User: A loop tyrosine is the only aromatic residue in a largely helical site on this Pseudomonas STAS domain-containing protein. The binder is an antibody Fv.

Target: MSEIHSREEAGRFIAAVQGELNIYSAAQLKDELLAVLGGHQQLDIDLGGVEDFDSSGVQILLMLKREAQRQGRSLTFTQHAPSVREVLDLLNLVAELGDPLVIPLDAAGDRP

Starting design: VH: QVQLQQSGAELVKPGASVKLSCKASGYDFTYYFMNWVRQRPEQGLEWIGWILPYTGVAQYNEKFKGKATLTTDTSSSTAYMQLSRLTSEDSAVYFCARQEFLLYLSYWGQGTLVTVSA VL: DIVMTQSPATLSVTPGDRVSLSCRASQSIRINLHWYQQKSHESPRLLIKYASTLASGIPSRFSGSGSGSDFTLSINSVEPEDVGVYYCQNMGLLTSTFGAGTKLELK

The predicted pose of the binder on its target:
Amino acid sequence: MSEIHSREEAGRFIAAVQGELNIYSAAQLKDELLAVLGGHQQLDIDLGGVEDFDSSGVQILLMLKREAQRQGRSLTFTQHAPSVREVLDLLNLVAELGDPLVIPLDAAGDRP
Amino acid sequence: QVQLQQSGAELVKPGASVKLSCKASGYDFTYYFMNWVRQRPEQGLEWIGWILPYTGVAQYNEKFKGKATLTTDTSSSTAYMQLSRLTSEDSAVYFCARQEFLLYLSYWGQGTLVTVSA
Amino acid sequence: DIVMTQSPATLSVTPGDRVSLSCRASQSIRINLHWYQQKSHESPRLLIKYASTLASGIPSRFSGSGSGSDFTLSINSVEPEDVGVYYCQNMGLLTSTFGAGTKLELK
């Protein structure tokens, strides 16, 4: 099951993705995320609730970035779940789709 | 009008290497995984691997690690596959195919015949 | 590794027959199953995506069904131009697997 939960936090509009962002949810989430993007000049997509992520998810994120650029809208991906970070790292996409603004300085030694 | 134009047939000797090309047009080359598929005579389709042109990262079927090397040139929208240390078992038709966002292969090149002969 | 098993290996038919081709995955792949047709001396052509969705431009006599590990491609009324080899495929991030194919031929 995949859902998008919208919220506003500190003046930023946030769409949080919960559950799967993969081949099984791709068509539904593509349409929903494009609709959210089209409604906002600024959008953060919170990936913290993503439980399963694959190359279909990667292509959705790349497509959203391309569409935001085409429309002149601000789009940021944030709060990357481990499942997302692993795939982005494998594909060398951290610089493009990663969350450099949220990564703590001591992240490598910070977790038990 | 997505098109994948593959390089011409190759006749090569055992032990040699060959580099096949697949030139893409009609879409943004960097955003789609490019797949390579082998078909030996009278046999089925075998997945070789994919490459994401955006980063140059490739993934291979274990069977082809050390045999195939995938690269791209984004300035010319061209994907390449080098096949090394050729033997008669490498004689086949090799296809490139564009991976759709939803993980199926809707656009295929015409194939390149590689014949390895002493 | 997921193994895709197709049956039968060859199917001889008469035009107008209804035929069914089987594809079985070694573990559940939900609906991540695609069907391709390859005619002699041609590139493969996508027929069915996600087990049951017809690809653009494919005649309605083709249909697909199944989920999990058992899938079927059906041709309601075979036409002479349907001769060829049919492949099922599962594609993931790190691996992709084709079945060995089912050859469809006319009697």

How should I read the results?

Reply: All structures and binding effects are computed, and none is measured. Numbering is sequential along each chain, and each variant is compared with the reference, the best design so far.

User: Heavy-chain Phe101, in CDR-H3, lies against target Gln59 and Met63, and its backbone hydrogen-bonds to Ser56. What does Phe101Tyr do?

Reply: Computed binding goes up sharply, and this variant becomes the reference. Tyrosine keeps those contacts, reaches target Ala26 and Lys30, and hydrogen-bonds to the lysine. It probably helps by bridging two helical stretches.

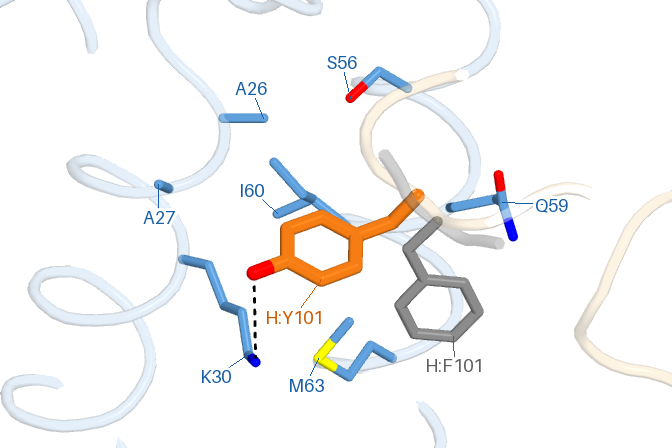
Heavy-chain Phe101Tyr, with the old side chain gray, the new one orange, and target residues including Ala26, Lys30 and Met63 blue. In every panel, a dashed line is a polar contact in that particular model; the text follows the consensus of the predictions, so the two can differ.

User: What about heavy-chain Tyr101Ile, replacing the ring between target Lys30 and Met63?

Reply: It is expected to reduce affinity. Isoleucine retains target Ser56, Gln59 and Met63 but loses Ala26 and Lys30, apparently lacking the reach. Tyrosine stays.

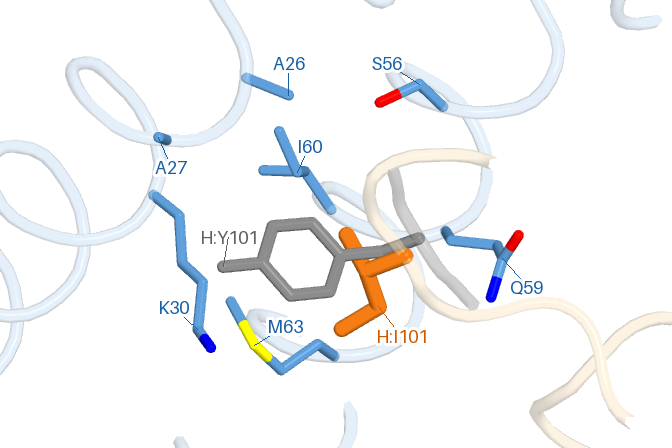
Heavy-chain Tyr101Ile near target Ala26, Lys30 and Gln59.

User: In the reference, heavy-chain Tyr54 of CDR-H2 touches target Leu62 and Glu96. How does Tyr54Leu fare?

Reply: This substitution is expected to enhance affinity and is carried forward. Leucine keeps target Leu62 and exchanges Glu96 for Leu93. An aliphatic side chain may fit this leucine patch better, though contacts also shift elsewhere.

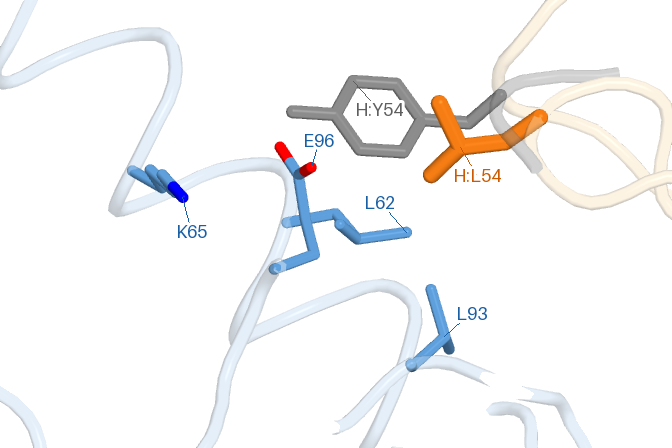
Heavy-chain Tyr54Leu beside target Leu62, Leu93 and Glu96.

User: Light-chain Leu94, in CDR-L3, rests on target Leu90. What happens with Leu94Asn?

Reply: Computed binding goes down steeply, so leucine stays. Asparagine finds no lasting contact, likely because its polar amide is a poor partner for a hydrophobic side chain.

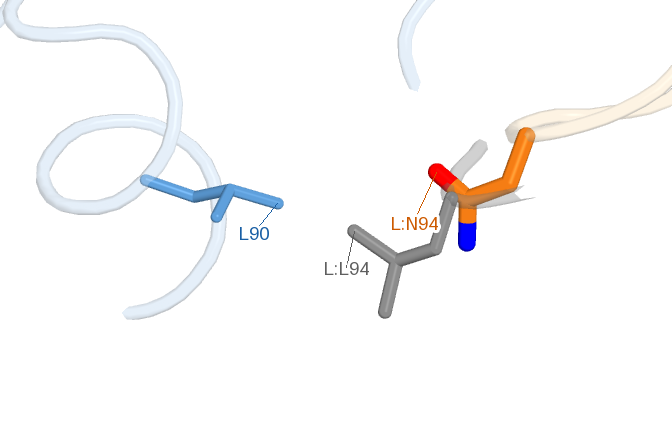
Light-chain Leu94Asn beside target Leu90.

User: With Leu54 in place, heavy-chain Tyr101 still touches target Ala26, Lys30, Gln59 and Met63. What does Tyr101Ile do here?

Reply: It is expected to reduce affinity greatly. Only the packing against target Gln59 and the backbone bond to Ser56 survive, which suggests that the ring's span matters.

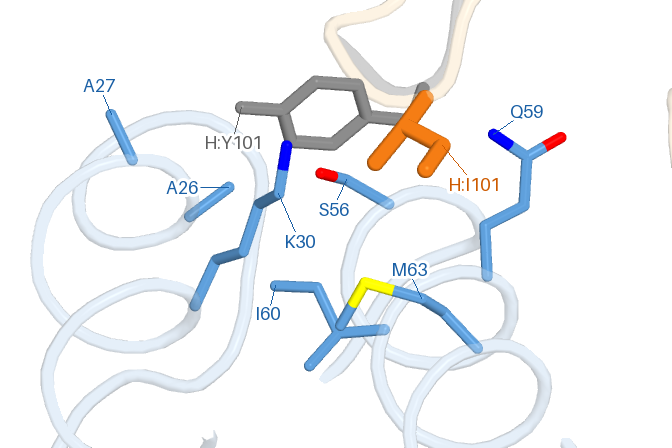
Heavy-chain Tyr101Ile among target Lys30, Gln59 and Met63.

User: Light-chain Arg30, in CDR-L1, forms a salt bridge with target Glu20 and leans on Tyr24, the loop tyrosine. What about Arg30Gly?

Reply: Computed binding goes down by a wide margin. Glycine loses the salt bridge and only grazes target Tyr24, so both charge and packing probably contribute.

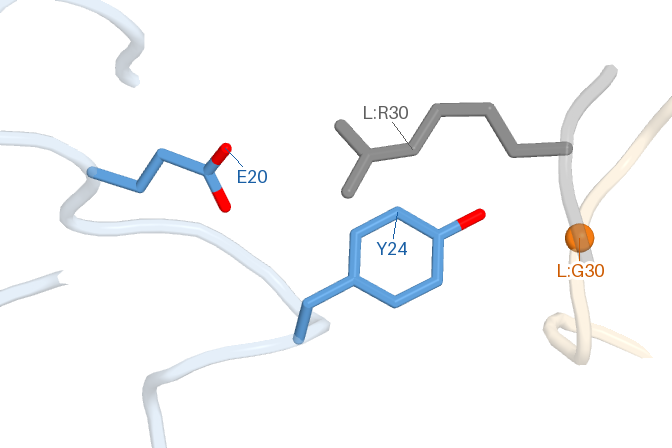
Light-chain Arg30Gly near target Glu20 and Tyr24.

User: And heavy-chain Tyr101Gln, at the ring spanning target Ala26, Lys30, Gln59 and Met63?

Reply: Glutamine is expected to reduce affinity severely. The complex cannot be modelled with confidence, so its contacts are unknown. A flexible amide may be a poor replacement for a broad ring.

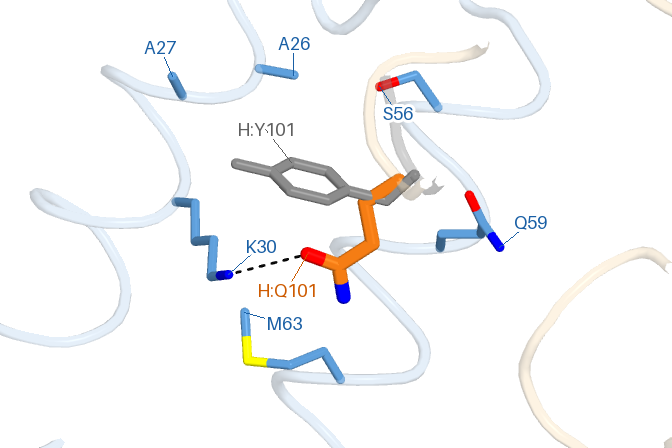
Heavy-chain Tyr101Gln with target Ala26, Lys30 and Met63.

User: What if light-chain Arg30Asp replaces the arginine that meets target Glu20 and Tyr24?

Reply: Computed binding goes down markedly, and arginine stays. Aspartate touches target Tyr24 and even hydrogen-bonds to it, but the salt bridge is gone. Its negative charge may also repel Glu20.

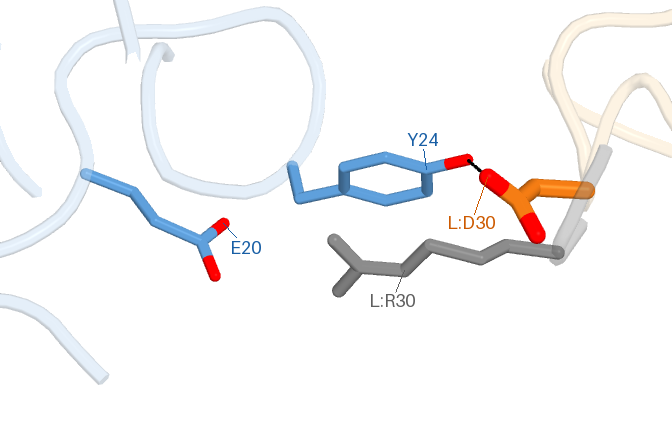
Light-chain Arg30Asp beside target Glu20 and Tyr24.

User: Heavy-chain Leu103, in CDR-H3, sits against target Ile23, Ser55 and Ser56. How does Leu103Thr compare?

Reply: This variant is expected to reduce affinity substantially. Threonine retains only target Ile23, so the shorter side chain probably fills the space less well.

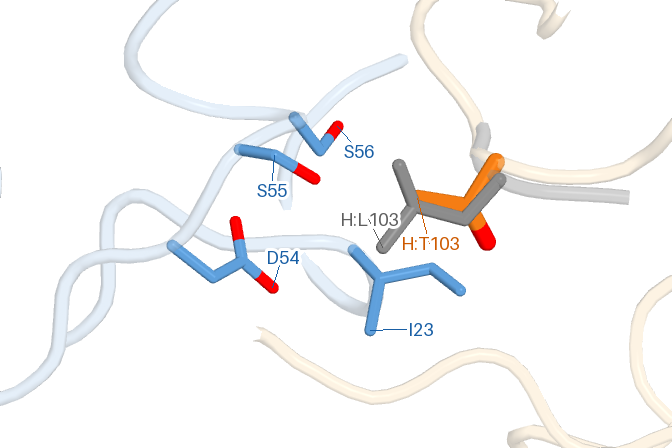
Heavy-chain Leu103Thr near target Ile23, Ser55 and Ser56.

User: Heavy-chain Tyr32, in CDR-H1, just brushes target Gln59 and Met63. What follows from Tyr32Phe?

Reply: Computed binding goes down sharply. Phenylalanine makes only faint contact with target Gln59 and Arg66, which hardly explains so large an effect. Among other shifts, heavy-chain Tyr31 loses its backbone hydrogen bond to target Gln59, so the cause may be indirect.

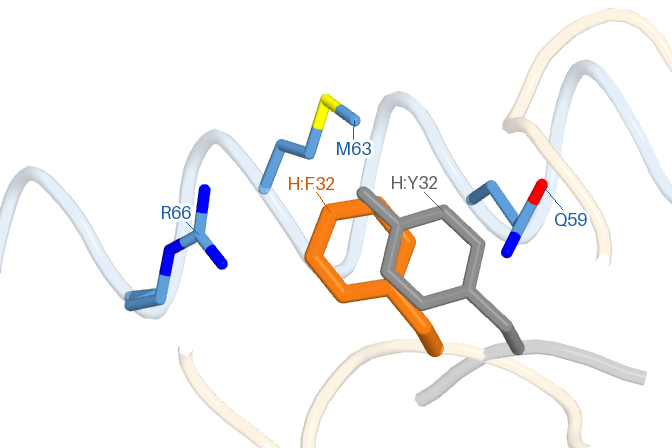
Heavy-chain Tyr32Phe with target Gln59, Met63 and Arg66.

User: Back at the leucine against target Ile23, Ser55 and Ser56, what does heavy-chain Leu103Ser do?

Reply: It is expected to reduce affinity strongly, leaving the reference as it is. Serine touches target Ile23 and hydrogen-bonds to Ser56, but in this setting that apparently fails to make up for lost packing.

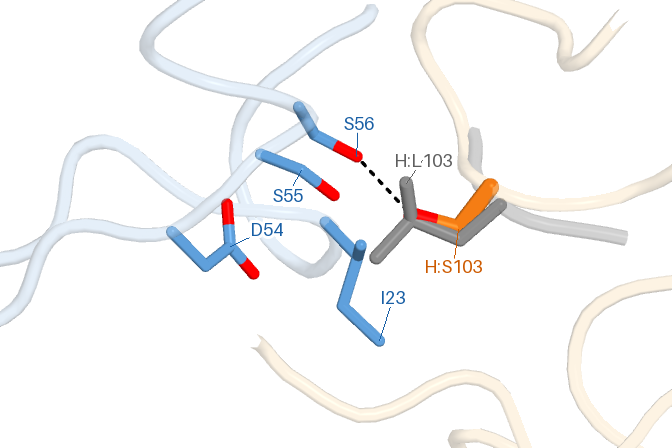
Heavy-chain Leu103Ser beside target Ile23, Ser55 and Ser56.

User: And heavy-chain Tyr32Trp, where tyrosine skims target Gln59 and Met63?

Reply: Computed binding goes up, and Trp32 joins Tyr101 and Leu54 in the reference heavy chain. Tryptophan settles against target Met63, its larger ring probably closing a gap that tyrosine leaves.

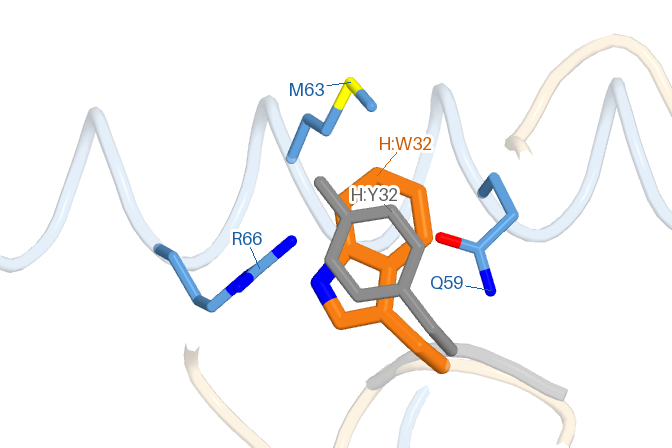
Heavy-chain Tyr32Trp near target Gln59, Met63 and Arg66.

User: In this reference, heavy-chain Leu103 contacts only target Ile23. How does Leu103Ser fare now?

Reply: Computed binding is about unchanged, and leucine is kept. Serine trades the contact with target Ile23 for a hydrogen bond to Ser56. With heavy-chain Trp32 present, leucine seems to have less packing to lose, a reminder that a substitution's cost can depend on the rest of the design.

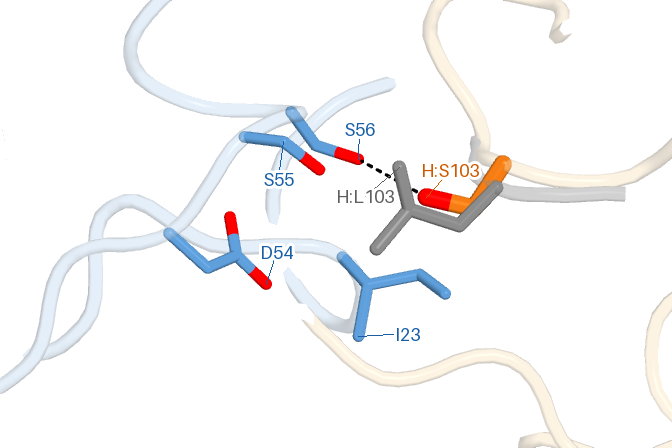
Heavy-chain Leu103Ser with target Ile23, Asp54 and Ser56.

User: Heavy-chain Tyr101 still meets target Ala26, Lys30, Gln59 and Met63. What does Tyr101Ile do alongside heavy-chain Trp32?

Reply: It is expected to reduce affinity greatly. Isoleucine holds only target Gln59 and the backbone bond to Ser56, while heavy-chain Trp32 loses target Met63. The tyrosine may therefore also support nearby packing.

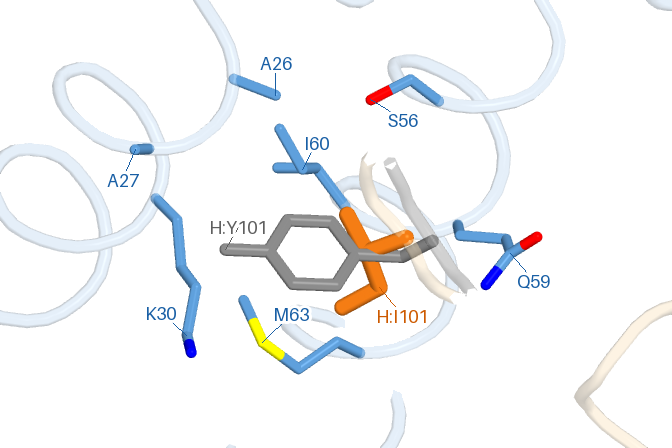
Heavy-chain Tyr101Ile beside target Ser56, Gln59 and Met63.

User: Light-chain Tyr50, in CDR-L2, lies on target Ile23. What about Tyr50Arg?

Reply: Predicted affinity holds roughly steady, and tyrosine remains. Arginine also contacts target Ile23, perhaps with its hydrocarbon stem standing in for the ring.

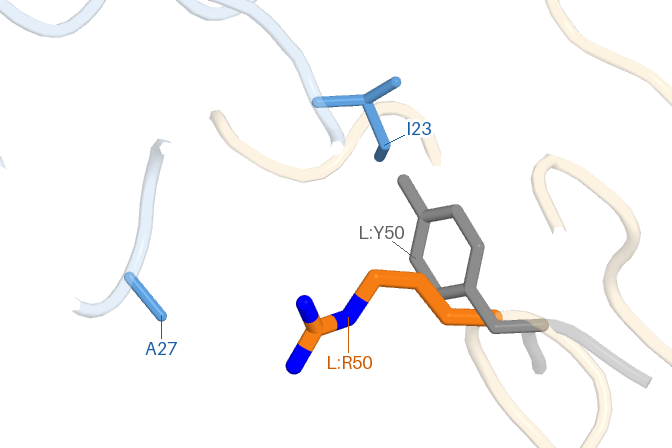
Light-chain Tyr50Arg near target Ile23 and Ala27.

User: What does heavy-chain Trp32Thr do, replacing the ring against target Met63?

Reply: Computed binding goes down, so tryptophan stays. Threonine has no stable contact with the target and is probably too short to reach Met63.

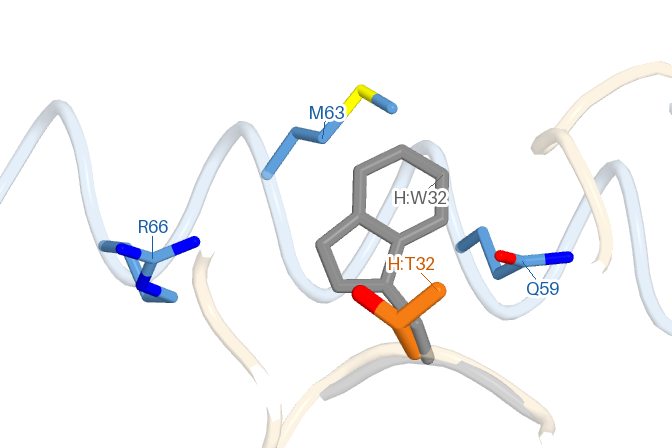
Heavy-chain Trp32Thr with target Gln59, Met63 and Arg66.

User: Which design comes out best overall?

Reply: The one carrying heavy-chain Tyr32Trp/Tyr54Leu/Phe101Tyr, with the light chain unchanged. This combination is expected to enhance affinity greatly over the start, and its interface is modelled with confidence.

Final design: VH: QVQLQQSGAELVKPGASVKLSCKASGYDFTYWFMNWVRQRPEQGLEWIGWILPLTGVAQYNEKFKGKATLTTDTSSSTAYMQLSRLTSEDSAVYFCARQEYLLYLSYWGQGTLVTVSA VL: DIVMTQSPATLSVTPGDRVSLSCRASQSIRINLHWYQQKSHESPRLLIKYASTLASGIPSRFSGSGSGSDFTLSINSVEPEDVGVYYCQNMGLLTSTFGAGTKLELK

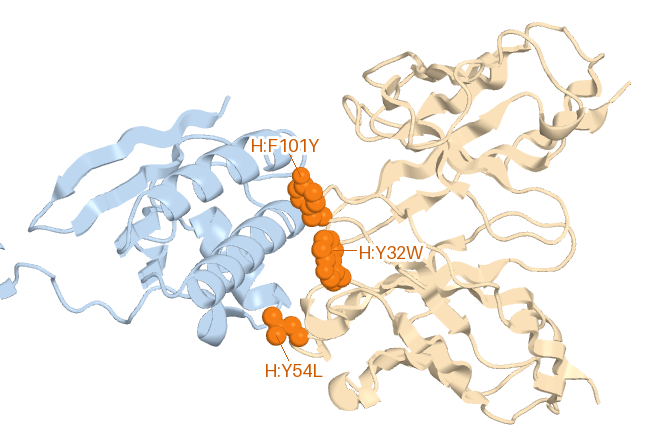
The whole final complex, with the target pale blue, the binder pale orange and the side chains that differ from the start as orange spheres.

User: What does this target want from a binder?

Reply: The predictions favor large aromatics around target Met63: tyrosine at heavy-chain 101, reaching across to target Ala26 and Lys30, and tryptophan at heavy-chain 32. They favor leucine on the target's leucine-rich surface, with heavy-chain 54 against Leu62 and Leu93, and light-chain 94 near Leu90, although that contact is not a steady feature of the final model. At light-chain 30 they favor arginine, which pairs with target Glu20 and covers Tyr24. Heavy-chain Tyr31, Phe33, Trp50, Leu52, Thr55 and Val57 and light-chain Leu93 also line the modelled interface, but no variant tests them.

The predictions argue against isoleucine or glutamine at heavy-chain 101, phenylalanine or threonine at heavy-chain 32, glycine or aspartate at light-chain 30, and asparagine at light-chain 94. Light-chain 50 accepts tyrosine or arginine. Leucine is the safer choice at heavy-chain 103, where small polar residues are costly alongside heavy-chain Tyr32 and serine is tolerated only once Trp32 is present.